The starting design is a helical minibinder of 67 residues that rests its second and third helices against its target, a DUF6017 domain-containing protein from Eubacteriales.

Target sequence: MDRIELTDAYREIIKENIEYDCMVSRYGKERLDETMELMLEVVLSKRPYIRIAGDDFPREVVKGRFLKINSGHLEYVFDCIDKNTTKVGNIKAYLMAALYNAPATMDSYYRAEVNHDLYGC

Starting binder: QSSKKLEELAKELIEVLKEQGLPKLAKVVGAEYKDNKDFRVLLGYLAENSKTAEIAKEVLEILKKQQ

In silico complex, binder last:
Amino acid sequence: MDRIELTDAYREIIKENIEYDCMVSRYGKERLDETMELMLEVVLSKRPYIRIAGDDFPREVVKGRFLKINSGHLEYVFDCIDKNTTKVGNIKAYLMAALYNAPATMDSYYRAEVNHDLYGC
Amino acid sequence: QSSKKLEELAKELIEVLKEQGLPKLAKVVGAEYKDNKDFRVLLGYLAENSKTAEIAKEVLEILKKQQ
């Protein structure tokens, strides 16, 4: 089984996507590695469905979203977590849902912001 | 018959990825292409990369017609 080799390849892909070397100096190794390990669990999953926020989603949908996560998505997610003053009982479930939703939410927001930024702000 | 064509498509993609300096992606394709759903996910990811977009979209179109 080449599962270790596959895991290492996906880890390197994720590290490139999120700009790990830059992000680790901002958020710390422990926090970033925990997030990456969660992302790895998703992209390596062979279950037909993956549970997000209590609902089951097809593996291919979840995996596709997680592969598209970049540094901007992580910055958005960490900002949301850091602004939350309420202690989260299940941080892994919270992080999973936030990561799943970030590409779609930010894609819409980012398009609106880019159009506005054409005026120099 | 269709698995033979899938393997040929994956081999072409792997060669392009290696030529583009993307050996980690080539390795992932080689491990995942046999599952049609996983392969489609990778192709969707690659379709957003300017170096691989053309080949990834072409392979996706071929896979859609096999369904």

On binder helix 2, Val28 sits among target Leu6, Ala9, Tyr10 and Ile13, while Glu32 hydrogen-bonds to target Tyr10. On helix 3, Tyr45 lies against target Ile13, Asn17 and Leu67. Acidic binder residues pair with target Lys46, Arg59, Lys63 and Lys68. All structures and effects on binding described here come from computational prediction, not from experiment.

Each variant is compared with the parent sequence, meaning the best design so far.

## Variant 1

Problem: What follows when E32I/K37Y replaces two charged binder residues?

Solution: The pair is predicted to be severely damaging. Binder Ile32 touches target Leu6 but gives up the glutamate's hydrogen bond to Tyr10 and salt bridges to Lys46 and Lys63. Binder Tyr37 keeps contact with target Glu60 and adds Arg59. The lost polar bonds are a plausible cause, though neither change is isolated.

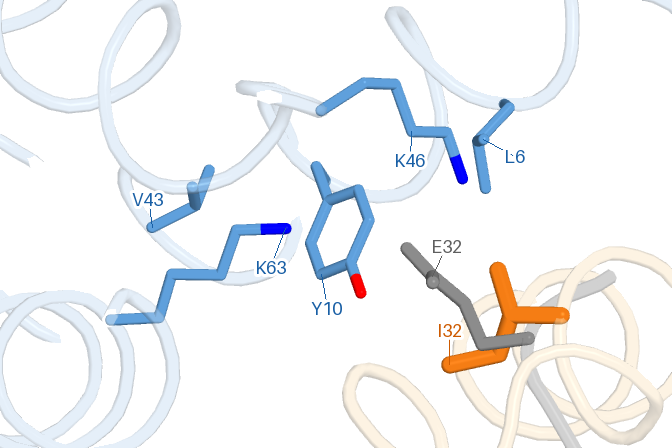
Binder change E32I near target Leu6, Tyr10, Lys46 and Lys63, with the old side chain gray, the new one orange and target residues blue. In every panel, a dashed line is a polar contact in that particular model; the text goes by what most predictions agree on, which may be fewer bonds.

## Variant 2

Problem: How does V28L/V41T, which alters two interface valines, fare?

Solution: The calculation disfavors it. Binder Leu28 keeps target Ala9, Tyr10 and Ile13 but loses Leu6, and binder Thr41 keeps target Lys63 but loses Glu60. Leucine's different branching or threonine's polarity may fit less well.

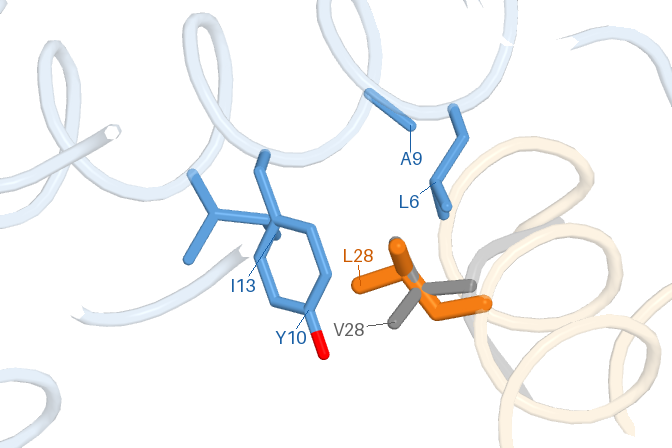
Binder change V28L among target Leu6, Ala9, Tyr10 and Ile13.

## Variant 3

Problem: What does L25M/N36P/E48D do?

Solution: The modelled interface improves, and this becomes the parent sequence. Binder Met25 touches target Ile13 as leucine did, and the shorter Asp48 keeps the salt bridge to target Lys68 without lying against it. Binder Pro36 makes no lasting target contact but may steady the start of helix 3. The contacts do not clearly explain the gain.

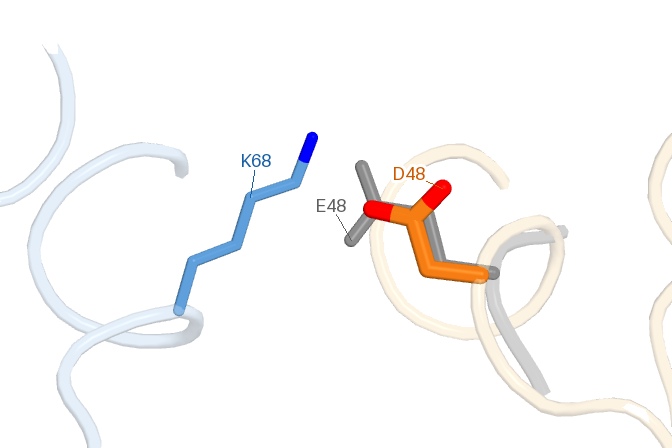
Binder change E48D beside target Lys68.

## Variant 4

Problem: Does V28I/D35S help or hurt?

Solution: It is predicted to be advantageous, and both changes are carried forward. Binder Ile28 meets the same target Leu6, Ala9 and Tyr10 as the parent's valine, perhaps filling the space better with its extra carbon. Binder Ser35 gives up a salt bridge and only grazes target Arg59. Elsewhere, binder Lys37 gains a salt bridge to target Glu60, while those to target Lys46 disappear. Either change could be responsible.

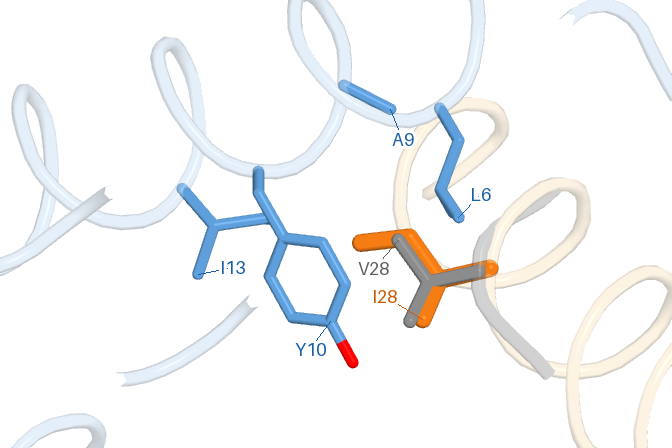
Binder change V28I with target Leu6, Ala9, Tyr10 and Ile13.

## Variant 5

Problem: What is the effect of K24A/G44D/I62A?

Solution: The variant is far inferior by the score, and cannot be placed reliably on the target. In the parent, binder Lys24 rests on target Ala9 and Glu12, and binder Gly44 skims target Lys68. Binder Ile62 has no stable target contact, so shortening it might instead disturb the fold. The cause remains uncertain.

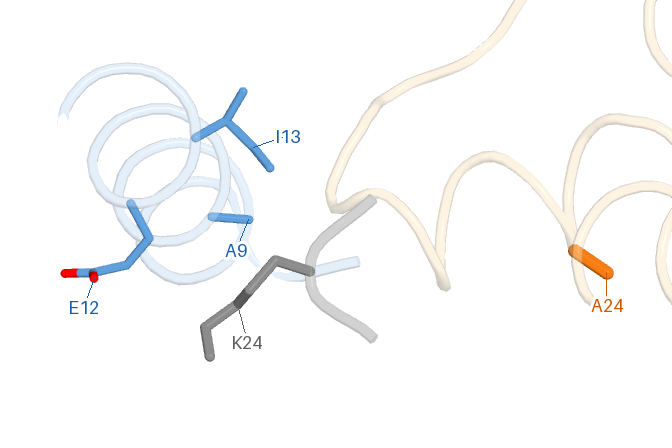
Binder change K24A, overlaid on the parent's pose, near target Ala9, Glu12 and Ile13.

## Variant 6

Problem: How does the design respond to K24I/I28M on helix 2?

Solution: The modelled interface deteriorates sharply. Binder Ile24 keeps target Ala9 and Glu12 and adds Ile13, while binder Met28 trades target Leu6 for Ile13. A long, flexible methionine may suit this patch less well than compact isoleucine.

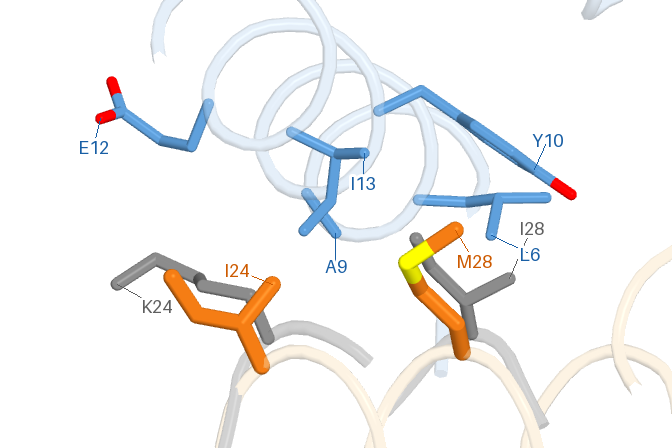
Binder changes K24I/I28M facing target Leu6, Ala9, Tyr10, Glu12 and Ile13.

## Variant 7

Problem: What comes of altering charges on binder helix 1 with S3E/E12R?

Solution: The changes are predicted to be tolerated, with no clear gain, so the parent stays. Neither position holds a target contact before or after.

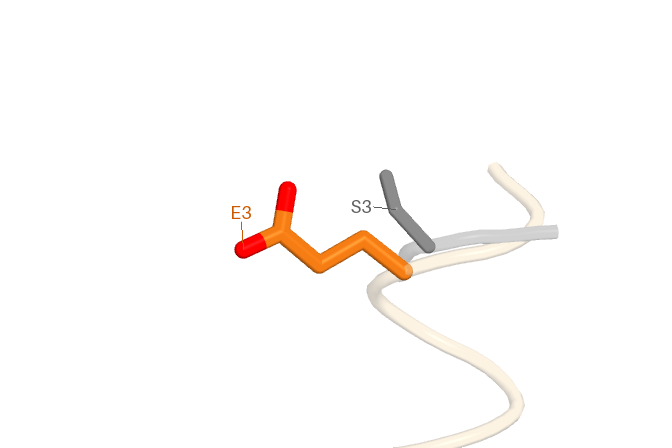
Binder change S3E, with no target residue near enough to draw.

## Variant 8

Problem: Where does E19K/G30A/A47L, spread over three helices, leave the design?

Solution: It is about level with the parent by the score and is not adopted. None of these binder positions engages the target steadily with either side chain, which probably explains the indifference.

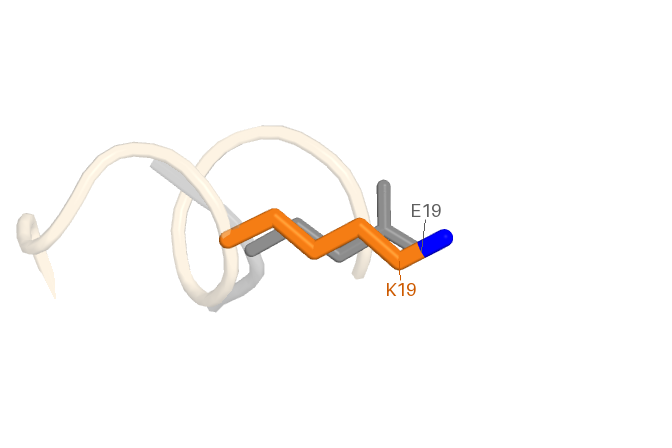
Binder change E19K, with no target residue in drawing range.

## Variant 9

Problem: How does K24R/M25F/K27L compare with the parent?

Solution: It is strongly disfavored by the calculation. Binder Arg24 adds a salt bridge to target Glu16 and a contact with Ile13. Binder Phe25 stays on target Ile13, and binder Leu27 reaches target Glu5 as well as Met1. These gains do not explain the result, and show that more contacts need not mean better predicted binding.

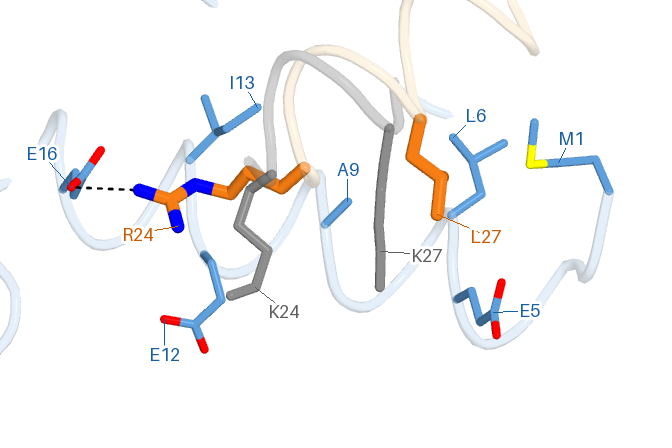
Binder changes K24R/K27L near target Met1, Glu5, Glu12, Ile13 and Glu16.

## Variant 10

Problem: What happens with M25V/K27I/E32W?

Solution: The combination is predicted to be highly damaging, leaving no dependable binding arrangement. Tryptophan cannot reproduce the salt bridge from binder Glu32 to target Lys63 and may crowd target Tyr10. This echoes variant 1, though the other changes, facing target Ile13 and Met1, could contribute.

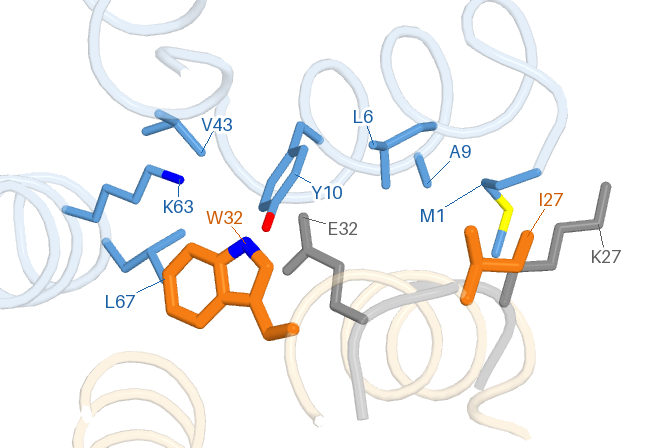
Binder changes K27I/E32W with target Met1, Leu6, Tyr10 and Lys63.

## Variant 11

Problem: What does K5E/I28V, which restores a starting residue, do?

Solution: The calculation has no clear preference, and the parent is kept. Binder Val28 touches target Ile13 in place of Leu6 while keeping Ala9 and Tyr10. Binder position 5 stays out of the interface. Losing the Leu6 contact is therefore not necessarily costly, and valine and isoleucine both appear to fit.

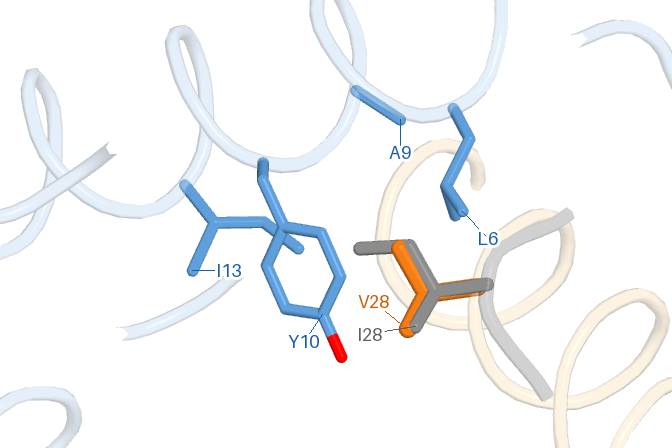
Binder change I28V amid target Leu6, Ala9, Tyr10 and Ile13.

## Variant 12

Problem: How does I28Q/K37R/D48E fare?

Solution: It is much inferior by the score. Binder Gln28 keeps isoleucine's partners but puts a polar amide on a largely nonpolar patch. Binder Arg37 still pairs with target Glu60 and gains a hydrogen bond to the backbone of target Pro48, yet approaches the like-charged Arg59. Binder Glu48 loses the salt bridge to target Lys68. Any of these could matter.

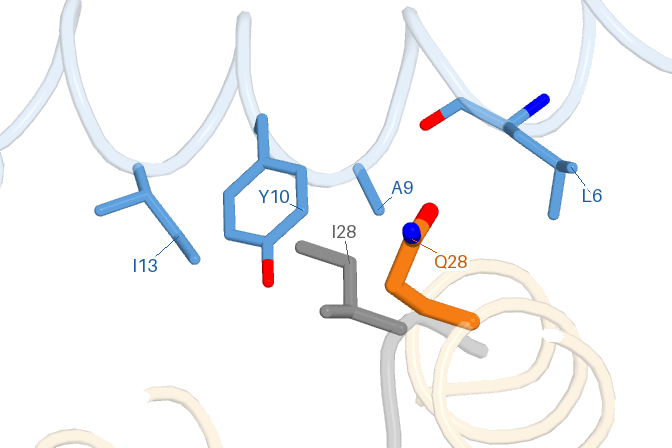
Binder change I28Q against target Leu6, Ala9, Tyr10 and Ile13.

## Variant 13

Problem: What results from the larger side chains of I28W/A31W/D38E?

Solution: The modelled interface deteriorates greatly, and no trustworthy placement emerges. Two tryptophans may be too bulky where binder Ile28 and Ala31 met the start of the target chain. Lengthening binder Asp38 could also upset its salt bridges to target Arg59 and Lys63.

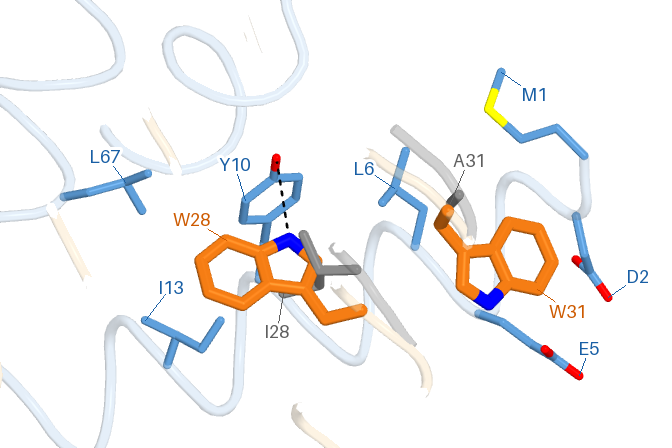
Binder changes I28W/A31W near target Met1, Leu6, Tyr10 and Ile13.

## Variant 14

Problem: What if K24I/A31R moves a positive charge along helix 2?

Solution: The move is predicted to be tolerated, roughly matching the parent without replacing it. Binder Ile24 again adds target Ile13, and binder Arg31 reaches target Leu6 as well as Met1. This points toward I28M as the liability in variant 6, unless Arg31 compensates here.

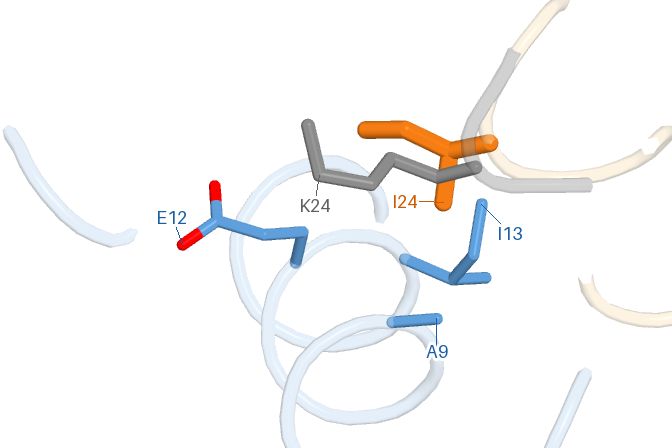
Binder change K24I beside target Ala9, Glu12 and Ile13.

## Variant 15

Problem: Is K24R/D38N/D48E a gain, a loss or neither?

Solution: The calculation disfavors it heavily. Binder Arg24 keeps lysine's contacts, and Glu48 keeps the salt bridge to target Lys68. Neutral binder Asn38, however, exchanges salt bridges to target Arg59 and Lys63 for a hydrogen bond to Arg59. The missing charge is a likely cause, though it is not tested alone.

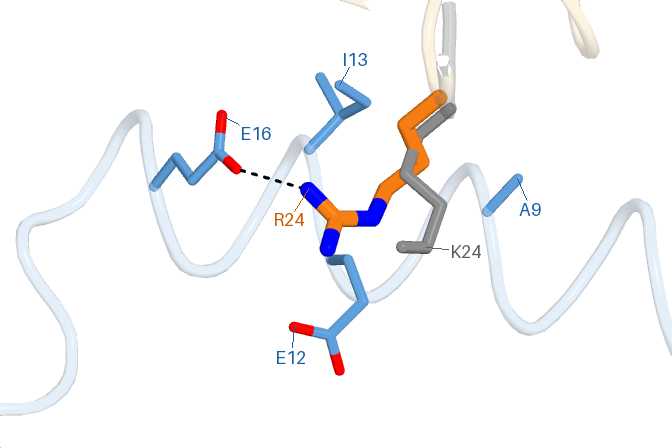
Binder change K24R near target Ala9, Glu12, Ile13 and Glu16.

## Variant 16

Problem: How does M25Q/K37R affect the design?

Solution: It is predicted to be very damaging. Binder Gln25 still touches target Ile13, but is a more polar partner than methionine. Binder Arg37 again keeps its bridge to target Glu60 and bonds to the Pro48 backbone, close to Arg59. Charge repulsion or the polar mismatch may outweigh the new bond.

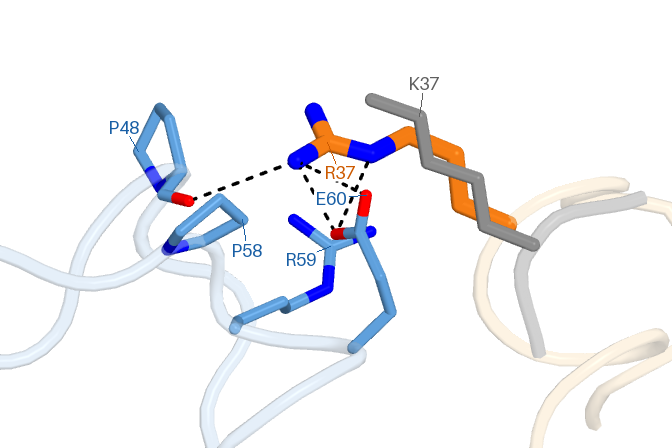
Binder change K37R with target Pro48, Arg59 and Glu60.

## Variant 17

Problem: What does the pairing K24R/I28M yield?

Solution: It is inferior by the score. Binder Arg24 gains a salt bridge to target Glu16, while binder Met28 again shifts from target Leu6 to Ile13. The decline is smaller than in variant 6, but both are consistent with methionine fitting poorly.

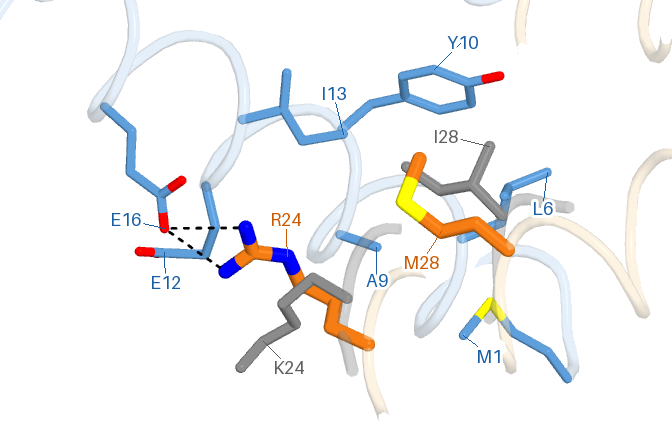
Binder changes K24R/I28M facing target Leu6, Tyr10, Ile13 and Glu16.

## Variant 18

Problem: How does K27R/K37Y turn out?

Solution: The modelled interface deteriorates markedly. Binder Arg27 touches target Met1 as lysine did. Binder Tyr37 still lies against target Glu60 but cannot form the salt bridge. That loss may contribute, even though binder Glu32 and Asp38 regain bridges to target Lys46.

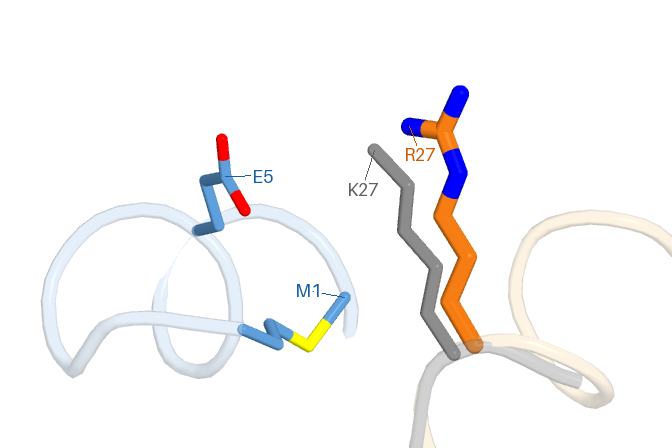
Binder change K27R beside target Met1 and Glu5.

## What the predictions favor

The best design overall is variant 4, which carries L25M/V28I/D35S/N36P/E48D. It is superior to the start by the score, and its interface is predicted with confidence.

Final binder: QSSKKLEELAKELIEVLKEQGLPKMAKIVGAEYKSPKDFRVLLGYLADNSKTAEIAKEVLEILKKQQ

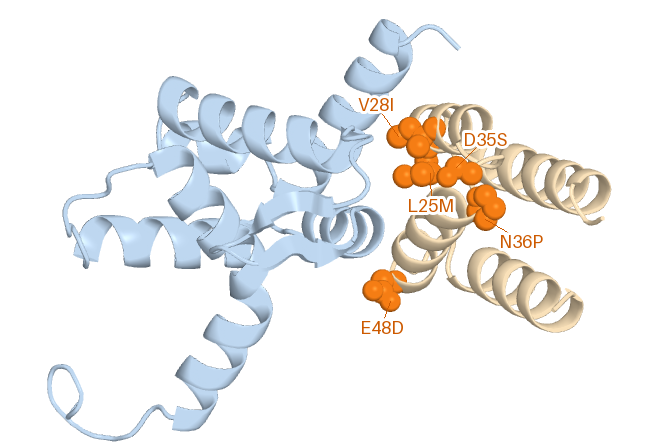
The final complex, with the target pale blue, the binder pale orange and side chains that differ from the start as orange spheres.

On binder helix 2, the predictions favor a compact, beta-branched residue at position 28, isoleucine or valine, against the target patch around Ala9 and Tyr10. They also favor a flexible nonpolar residue such as methionine at 25 for target Ile13, and glutamate at 32 for target Tyr10 and Lys63.

On helix 3, they favor complementary charges: binder Lys37 for target Glu60, binder Asp38 for target Arg59 and Lys63, and binder Asp48 for target Lys68. Binder Val41 and Tyr45 supply further packing, although Tyr45 is never varied.

The calculation disfavors variants that remove the acid at binder position 32 or 38, put arginine or tyrosine at 37, put arginine at 24, or place leucine, methionine, glutamine or tryptophan at 28. Because every variant combines changes, these preferences are inferences, but together they favor close shape fit and matched charges over simply adding contacts.